# Fitting a minibinder to MinC, side chain by side chain

MinC is a septum site-determining protein, one of those that help a bacterium choose where to divide. The target here comes from Clostridia, and the sequence may cover just one domain. The site is a patch of largely hydrophobic side chains on beta strands and nearby loops, with polar and acidic residues around it.

The target sequence: MGKERGNPQHRWLSSANELVDDNTILIQRTLRSGQRVHYDGNIVIIGDINPGAEVVATGNIIVMGAVRGVVHAGASGNEKAMVLAFRLEPTQLRIAGHITRPPDEQSSKPEQPEVARIKNGVVTIEIFNGERQG

The starting design, a helical minibinder of 91 residues: RRKKGEIVRKKLKEMLKDVKQILKEHEDDEDDTGLTASLEKLGEKVKKNSPLLVKLLFDLFKEIYDKRDTVEDKKNVLEFMAFVIEKLLNN

Co-folded model of the target and the binder:
């Protein structure tokens, strides 16, 4: 690990596995084609990620809207990272080193929020069910 | 020193606890009247004394909540809200 963690110097100490808000960036707008965001931490977007936009986070990506562009959570290898959204229709979705492409005919009526995470080595997109009925 | 992050984290924890309490208090409700009233009271509290991130998250989840038709779907929105807050807190 040659670099001294120059940028994430700041320690909210990711090795301590504690979420702190200094490791989270808030973006209060819709991302449009050609726009790219890369952040060493979590990214929260209040808006949509449109086709042609790209979001890369070393932590979680949380979108309070629809994901229709490219998203990459856990970009430094964190396989426990997740992508959370009210509609997950990305053109490409990666978590750590795993990539998937969700079905194109997804939802004209999203009734429940969606979670993407790695389960059994595969990126899995599921509708969130708070009762955890499995 | 970085009070900003500590204050946001503290308020997120408070909102998480409040959302979970609302879900528990209204667990057996057959309609959304009590659930909505409790959520509106939480909104007044959040507007009064919360950092921008916390206020924006609450307002967005409330908007989505209001668009759902059944009490079951409204509860699921609040459960997702709690899940999101937990992920922000646990990184």
């Amino acid at each position: 690990m040659g670099k001294e963690r120059g940028n994430p110097q700041h320690r909210w100490l990711s090795s301590a596995n504690e979420l702190v808000d200094d490791n989270t960036i808030l973006i209060q707008r819709t991302l449009r084609s050609g726009q790219r965001v890369h952040y060493d931490g979590n990214i929260v977007i209040i808006g949509d990620i449109n086709p042609g936009a790209e979001v890369v986070a070393t932590g979680n990506i949380i979108v309070m809207g629809a994901v229709r562009g490219v998203v990459h959570a856990g970009a430094s290898g964190n396989e426990k990272a997740m992508v959370l959204a009210f509609r997950l229709e990305p053109t490409q979705l990666r978590i750590a080193g795993h990539i998937t492409r969700p079905p194109d005919e997804q939802s004209s009526k999203p009734e429940q929020p969606e979670v993407a995470r790695i389960k059994n080595g595969v990126v899995t997109i599921e509708i969130f069910n708070g009762e955890r009925q499995g | 020193r970085r009070k900003k992050g500590e204050i946001v984290r503290k308020k997120l924890k408070e909102m998480l606890k409040d959302v979970k309490q609302i879900l528990k208090e209204h667990e057996d409700d057959e309609d959304d009247t009590g659930l909505t009233a409790s959520l509106e009271k939480l909104g007044e509290k959040v507007k009064k004394n919360s950092p921008l991130l916390v206020k924006l998250l609450f307002d967005l989840f409330k908007e989505i909540y209001d668009k759902r038709d059944t009490v079951e779907d409204k509860k699921n929105v609040l459960e997702f809200m709690a899940f999101v807050i937990e992920k922000l807190l646990n990184n």

All structures and binding changes here are computed predictions, not laboratory observations. Each variant is made from the working design, meaning the best one so far, and is compared with it.

## Helix 4 and its surroundings

When it comes to V84L with L88Y, predicted binding to the target gets worse. Both positions are on the binder's helix 4, where V84 rests on target I62 and L88 lies against target V44 and I62. The variant cannot be placed reliably, so its contacts are unknown. Both mutations add bulk and may crowd this patch, but their effects cannot be separated.

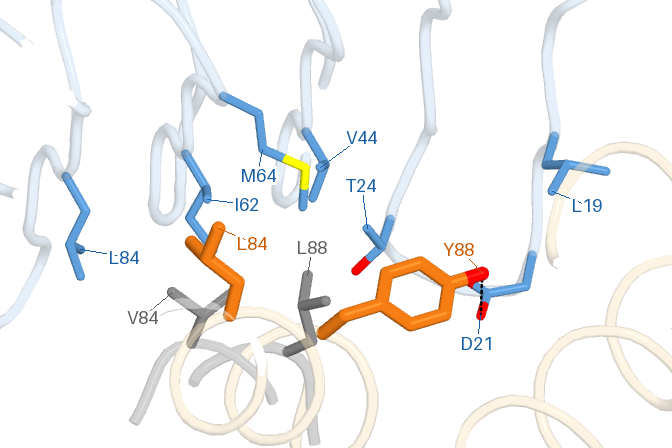
V84L and L88Y near target V44 and I62, with old side chains in gray, new ones in orange and target residues in blue. Here and below, any dashes link polar atoms that lie close in one sampled model; a bond that most other predictions lack is treated as absent in the text.

If F83M were made, binding would probably be about the same. On helix 4, F83 sits against target M82, L84, V115 and F128, and methionine keeps all of these except L84. A long, flexible hydrophobic side chain seems able to stand in for the ring. With no clear gain, the working design keeps F83.

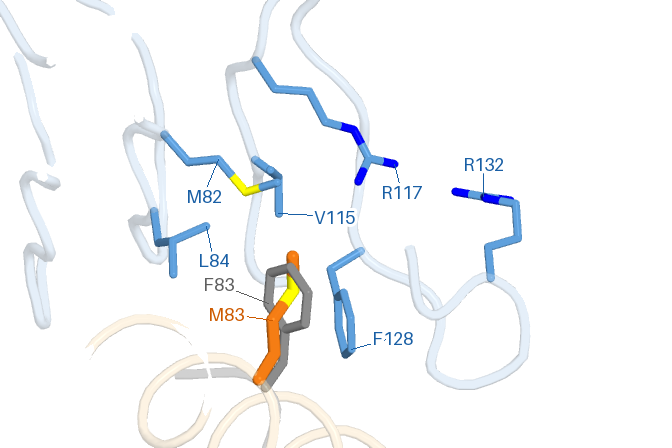
F83M among target M82, L84, V115 and F128.

The form carrying R68E and N76H is predicted to grip the target less tightly. Binder R68, in a loop, hydrogen bonds to the backbone of target E111, while N76 on helix 4 bonds to the backbone of target F128 and G130. No dependable pose emerges for the variant. Glutamate could be repelled by target E111, and histidine may not match asparagine's bonding geometry, so either could be responsible.

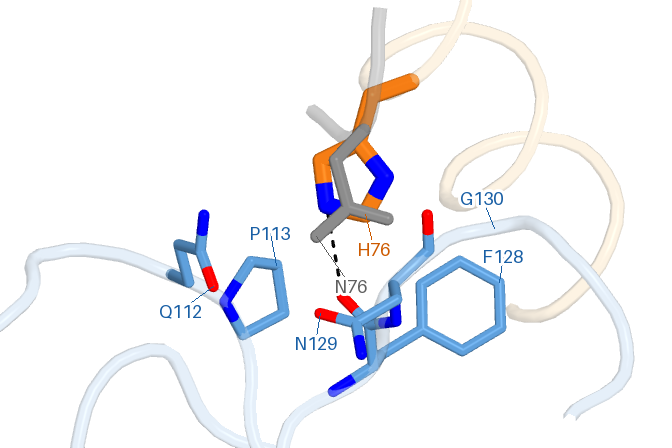
N76H near target F128, N129 and G130.

With N90M, predicted binding stays about where it was. This position lies at the end of helix 4, and neither asparagine nor methionine makes lasting contact with MinC. A hydrophobic side chain presumably offers little when it has no surface to cover, and the mutation is not kept.

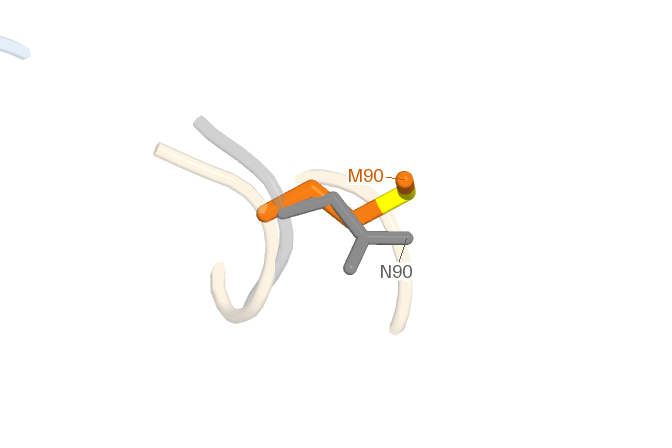
N90M, with the old binder laid onto the new pose and no target residue near enough to draw.

## The middle of helix 4 and the interface rim

If F80D were made, binding would probably be compromised. Binder F80, in the middle of helix 4, nestles among target L84, F86, P113 and F128. Where the aspartate variant would sit is uncertain. The likely cost is that a broad nonpolar contact disappears, and a charge that prefers water faces a greasy hollow.

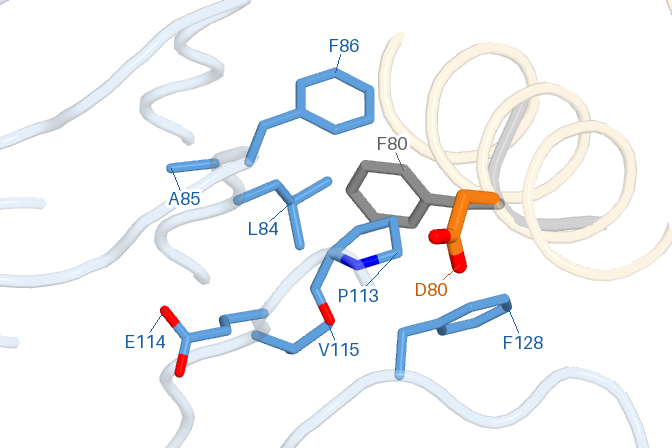
F80D laid onto the earlier pose, beside target L84, F86, P113 and F128.

The binder with both F80E and N91I is also expected to hold the target less tightly. N91, the binder's last residue, only grazes target N23 and N42, and the variant gives no trustworthy picture of either new side chain. Glutamate at position 80 is the natural suspect, given the aspartate result, although a contribution from N91I cannot be excluded.

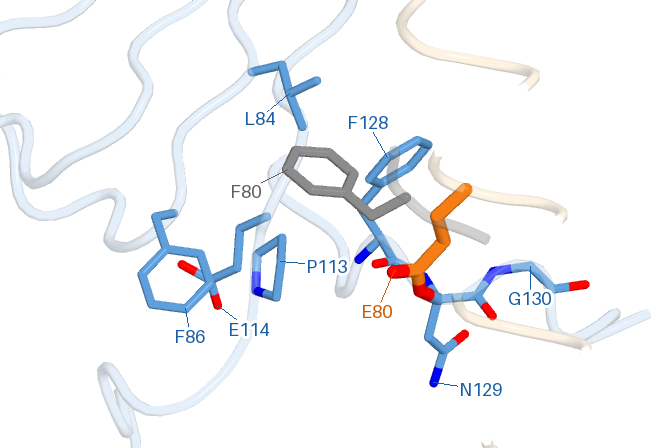
F80E with target L84, F86, P113 and F128.

As for G5K, modelled binding is essentially unchanged. On helix 1, G5 just brushes target D21 and D22, whereas lysine settles against D21. Elsewhere, binder N91 gains a backbone hydrogen bond to target N23 and contact with N42, while binder K87 loses touch with target L84. A positive charge beside acidic residues looks attractive, but it brings no clear net benefit, and G5 stays.

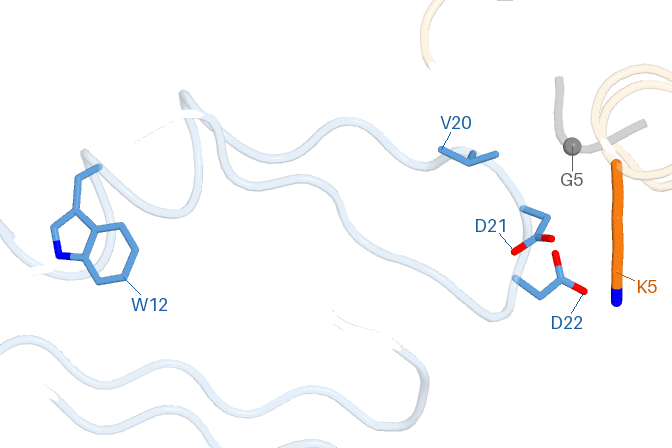
G5K beside target V20, D21 and D22.

Making L89M would probably leave binding much as it is. Neither leucine nor methionine at this helix 4 position engages the target consistently, which would explain the tolerance. Binder K87 again slips away from target L84 with no evident penalty. The working design is unchanged.

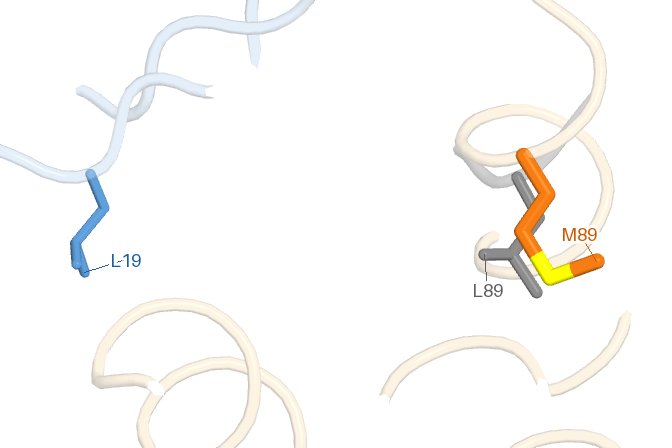
L89M with target L19.

The form combining F80W and V84W grips less tightly in the prediction. Binder F80 normally fills the hollow by target F86 and F128, and V84 meets target I62 one helical turn along. The variant has no convincing bound arrangement. Tryptophan is largely hydrophobic too, so excess size at one or both positions is a plausible cause.

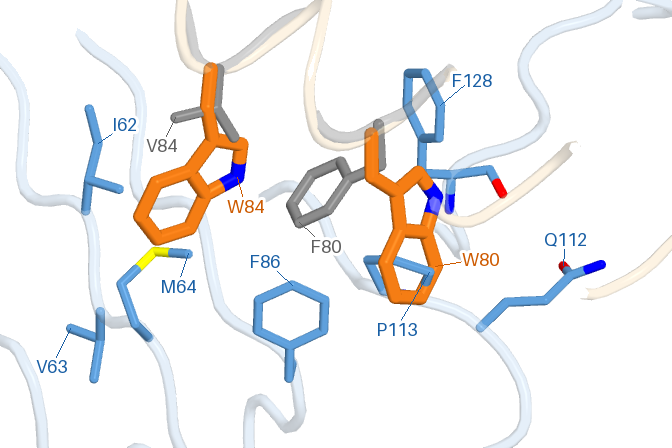
F80W and V84W laid onto the earlier pose, near target I62, M64, F86 and F128.

With V84Y alone, predicted binding gets worse. The compact valine against target I62 becomes a long aromatic side chain with a hydroxyl tip, and the binder's placement becomes uncertain. This variant isolates binder position 84. Together with the earlier pairs that put leucine or tryptophan there, it suggests there is little spare room.

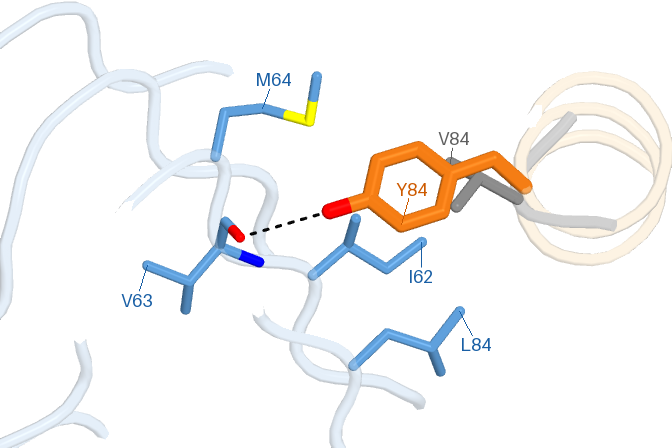
V84Y facing target I62, M64 and L84.

If F80I were made, binding would likely suffer. Isoleucine is nonpolar, yet the variant still cannot be positioned with confidence. Hydrophobicity alone is apparently not enough here: a shorter, branched side chain may fail to span target L84, F86, P113 and F128 as the flat ring does.

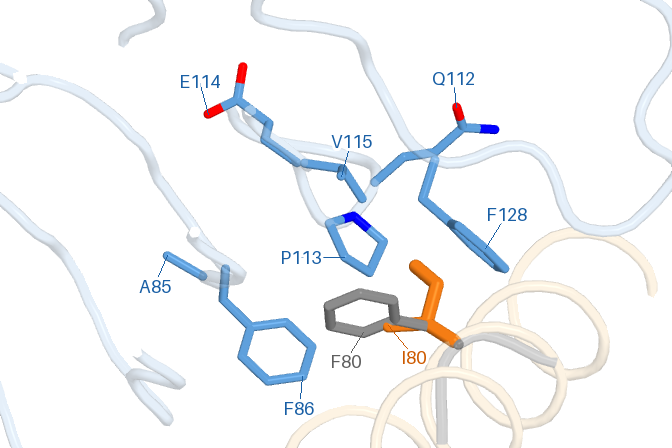
F80I laid onto the earlier pose, among target F86, P113 and F128.

The F83G form has a weaker predicted hold on the target. Glycine removes the side chain that covers target M82, L84, V115 and F128, and no reliable complex results. Since methionine is tolerated, this position seems to need hydrophobic bulk more than aromaticity. Glycine's flexibility may also destabilize helix 4.

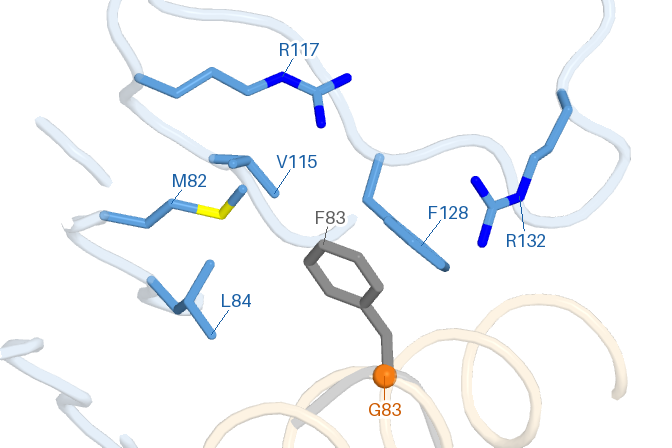
F83G laid onto the earlier pose, opposite target M82, L84, V115 and F128.

When it comes to N76L with F80V, computed binding declines. Leucine's side chain cannot make the hydrogen bonds from binder N76 to the backbone of target F128 and G130, and valine offers far less surface than F80. The new contacts cannot be read with confidence, and either loss could matter. The starting sequence remains the working design.

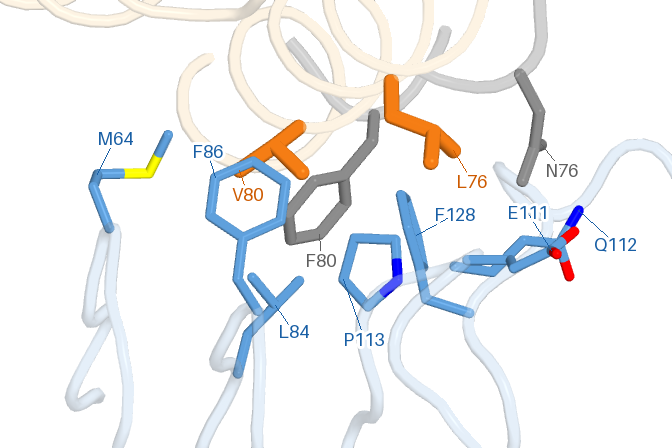
N76L and F80V near target F86, Q112, P113 and F128.

## Helix 3 and the flanks of the site

If L53S were made, binding would probably be greatly improved. On helix 3, L53 leans on target L26, while the serine lies against target L19 instead. Binder F83 also gives up its contact with target V115. A smaller, more polar residue may let this part of the helix seat differently, though the contacts alone do not explain so large a gain. L53S enters the working design.

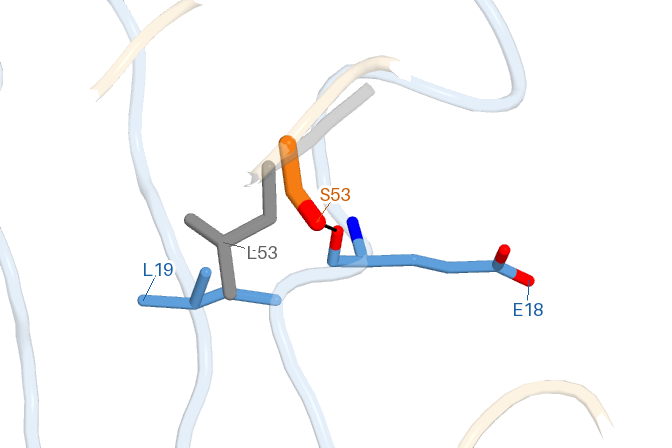
L53S near target E18 and L19, with the old binder laid onto the new pose.

The D73R form of this new working design is predicted to grip less tightly. On helix 4, D73 lightly touches target Q112, but arginine finds no stable partner. Binder N76 also loses its hydrogen bond to the backbone of target G130, and binder L56 and L88 part from target Q28 and V44, respectively. Such scattered losses suggest that the longer, oppositely charged residue shifts the binder, and D73 is retained.

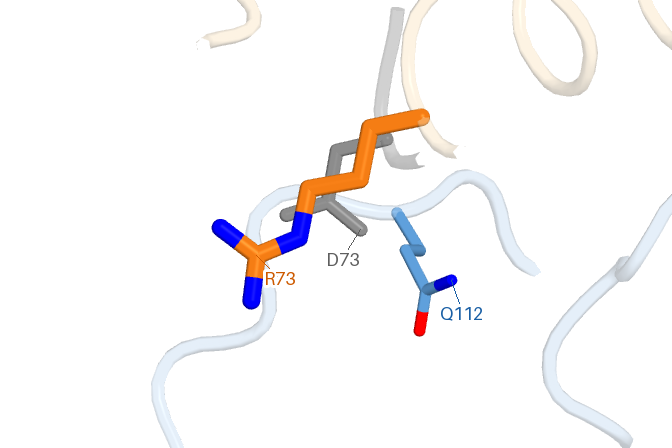
D73R beside target Q112.

With I64L, modelled binding gets worse. Both isomers pack against target F86 from helix 3, so the contacts offer no explanation. Moving the branch point of the side chain may subtly spoil the fit against the ring. The working design keeps I64.

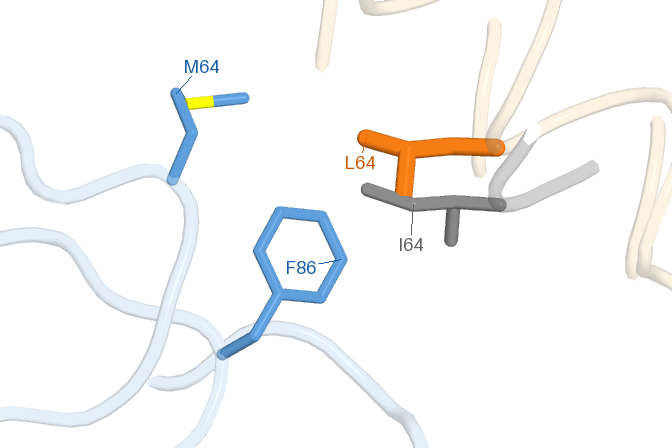
I64L next to target M64 and F86.

Making G5Y and K87H together would probably compromise binding severely. In the working design, G5 on helix 1 skims target D21, and K87 on helix 4 lies along target M82. The variant's pose is too uncertain to interpret. Tyrosine may be too bulky where lysine was tolerated, or histidine may lack the reach of lysine's long carbon chain at position 87. Neither mutation is isolated, and neither is kept.

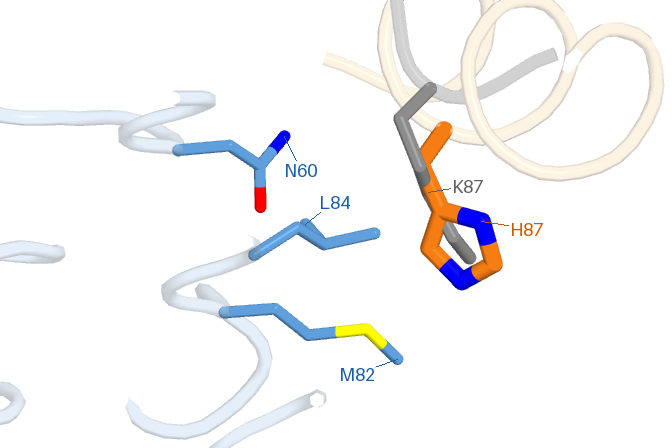
K87H near target N60, M82 and L84.

## Helix 3 opposite target M64 and F86

The L60F form is predicted to grip the target far more tightly. On helix 3, L60 contacts target I46 and M64. Phenylalanine keeps both and also reaches target F86, so broader packing, perhaps between the two rings, is a reasonable explanation. The gain comes even though binder E79 now lies near the like charge of target E131. L60F joins L53S in the working design.

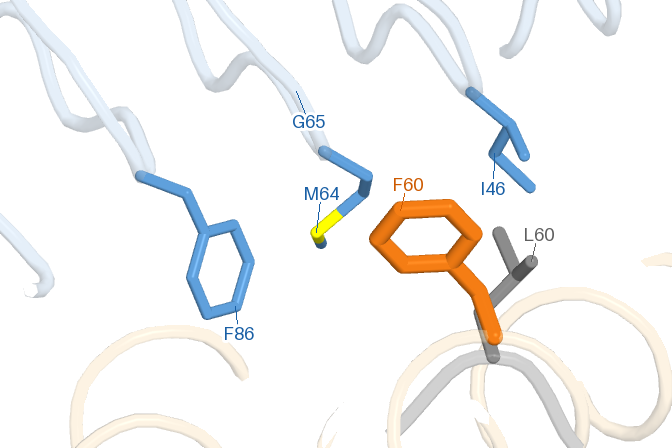
L60F among target I46, M64 and F86.

Now, when it comes to F60A with I64Q, predicted binding gets better. Alanine still touches target I46 and M64 but no longer reaches F86. Glutamine preserves the contact that isoleucine made with target F86 and adds a hydrogen bond to the backbone of target M64.

Other contacts shift as well. Binder L56 picks up target L26, binder V77 meets target F86, and binder F80 adds target A85. Binder R9 leaves target D21, and binder E79 is no longer close to target E131. The smaller residue at position 60 may give glutamine room to reach the backbone, but neither mutation can be credited alone. Both are carried forward.

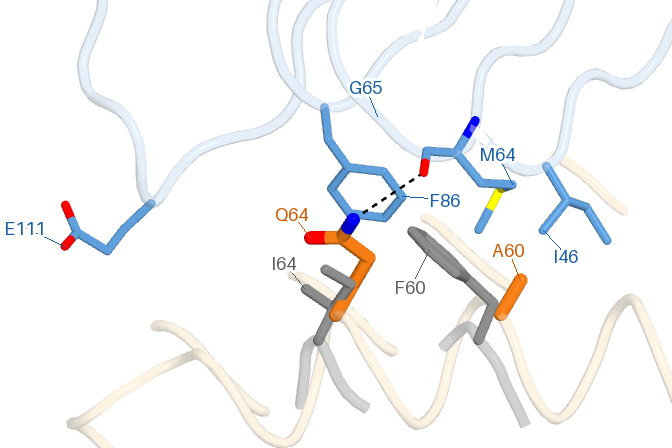
F60A and I64Q with target I46, M64, G65 and F86.

## The interface as a whole

That variant is the best design overall. It differs from the start by L53S, L60A and I64Q, its interface is modelled with confidence, and its predicted binding is far better.

The final sequence: RRKKGEIVRKKLKEMLKDVKQILKEHEDDEDDTGLTASLEKLGEKVKKNSPLSVKLLFDAFKEQYDKRDTVEDKKNVLEFMAFVIEKLLNN

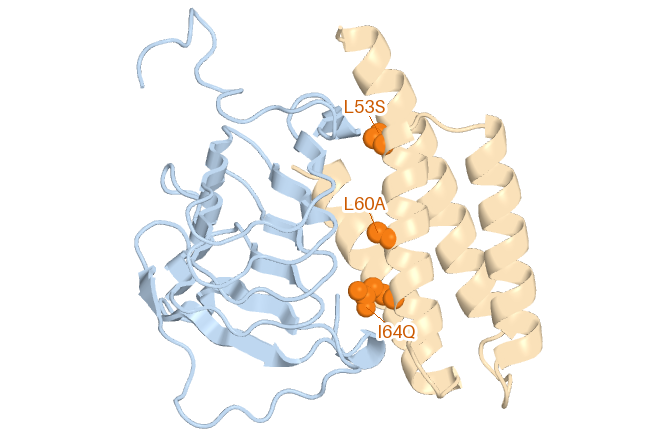
The final complex, with MinC in pale blue, the binder in pale orange, and binder S53, A60 and Q64 as orange spheres.

## What MinC wants from a binder

The predictions favor a closely fitted hydrophobic face on helix 4. At its center is phenylalanine at position 80, set among target L84, A85, F86, P113 and F128, and every variant that replaces it fares worse. Position 83 suits a sizeable nonpolar residue, either phenylalanine or methionine, while position 84 suits a compact valine against target I62.

On helix 3, they favor serine over leucine at position 53, which ends up beside target E18 and V20. Binder positions 60 and 64 are best considered together. Phenylalanine with isoleucine does well, and alanine with glutamine does better, combining packing on target M64 and F86 with a backbone hydrogen bond.

Around this core, the favored design keeps binder R68 and N76 bonded to the target's backbone, D73 bonded to target Q112, and K87 against target M82, although the evidence for R68, N76 and K87 comes only from paired mutations. Lysine at position 5 and methionine at 89 or 90 make little difference. The predictions argue against an acid or a small branched residue at position 80, glycine at 83, a bulky ring at 84, arginine at 73 and leucine at 64.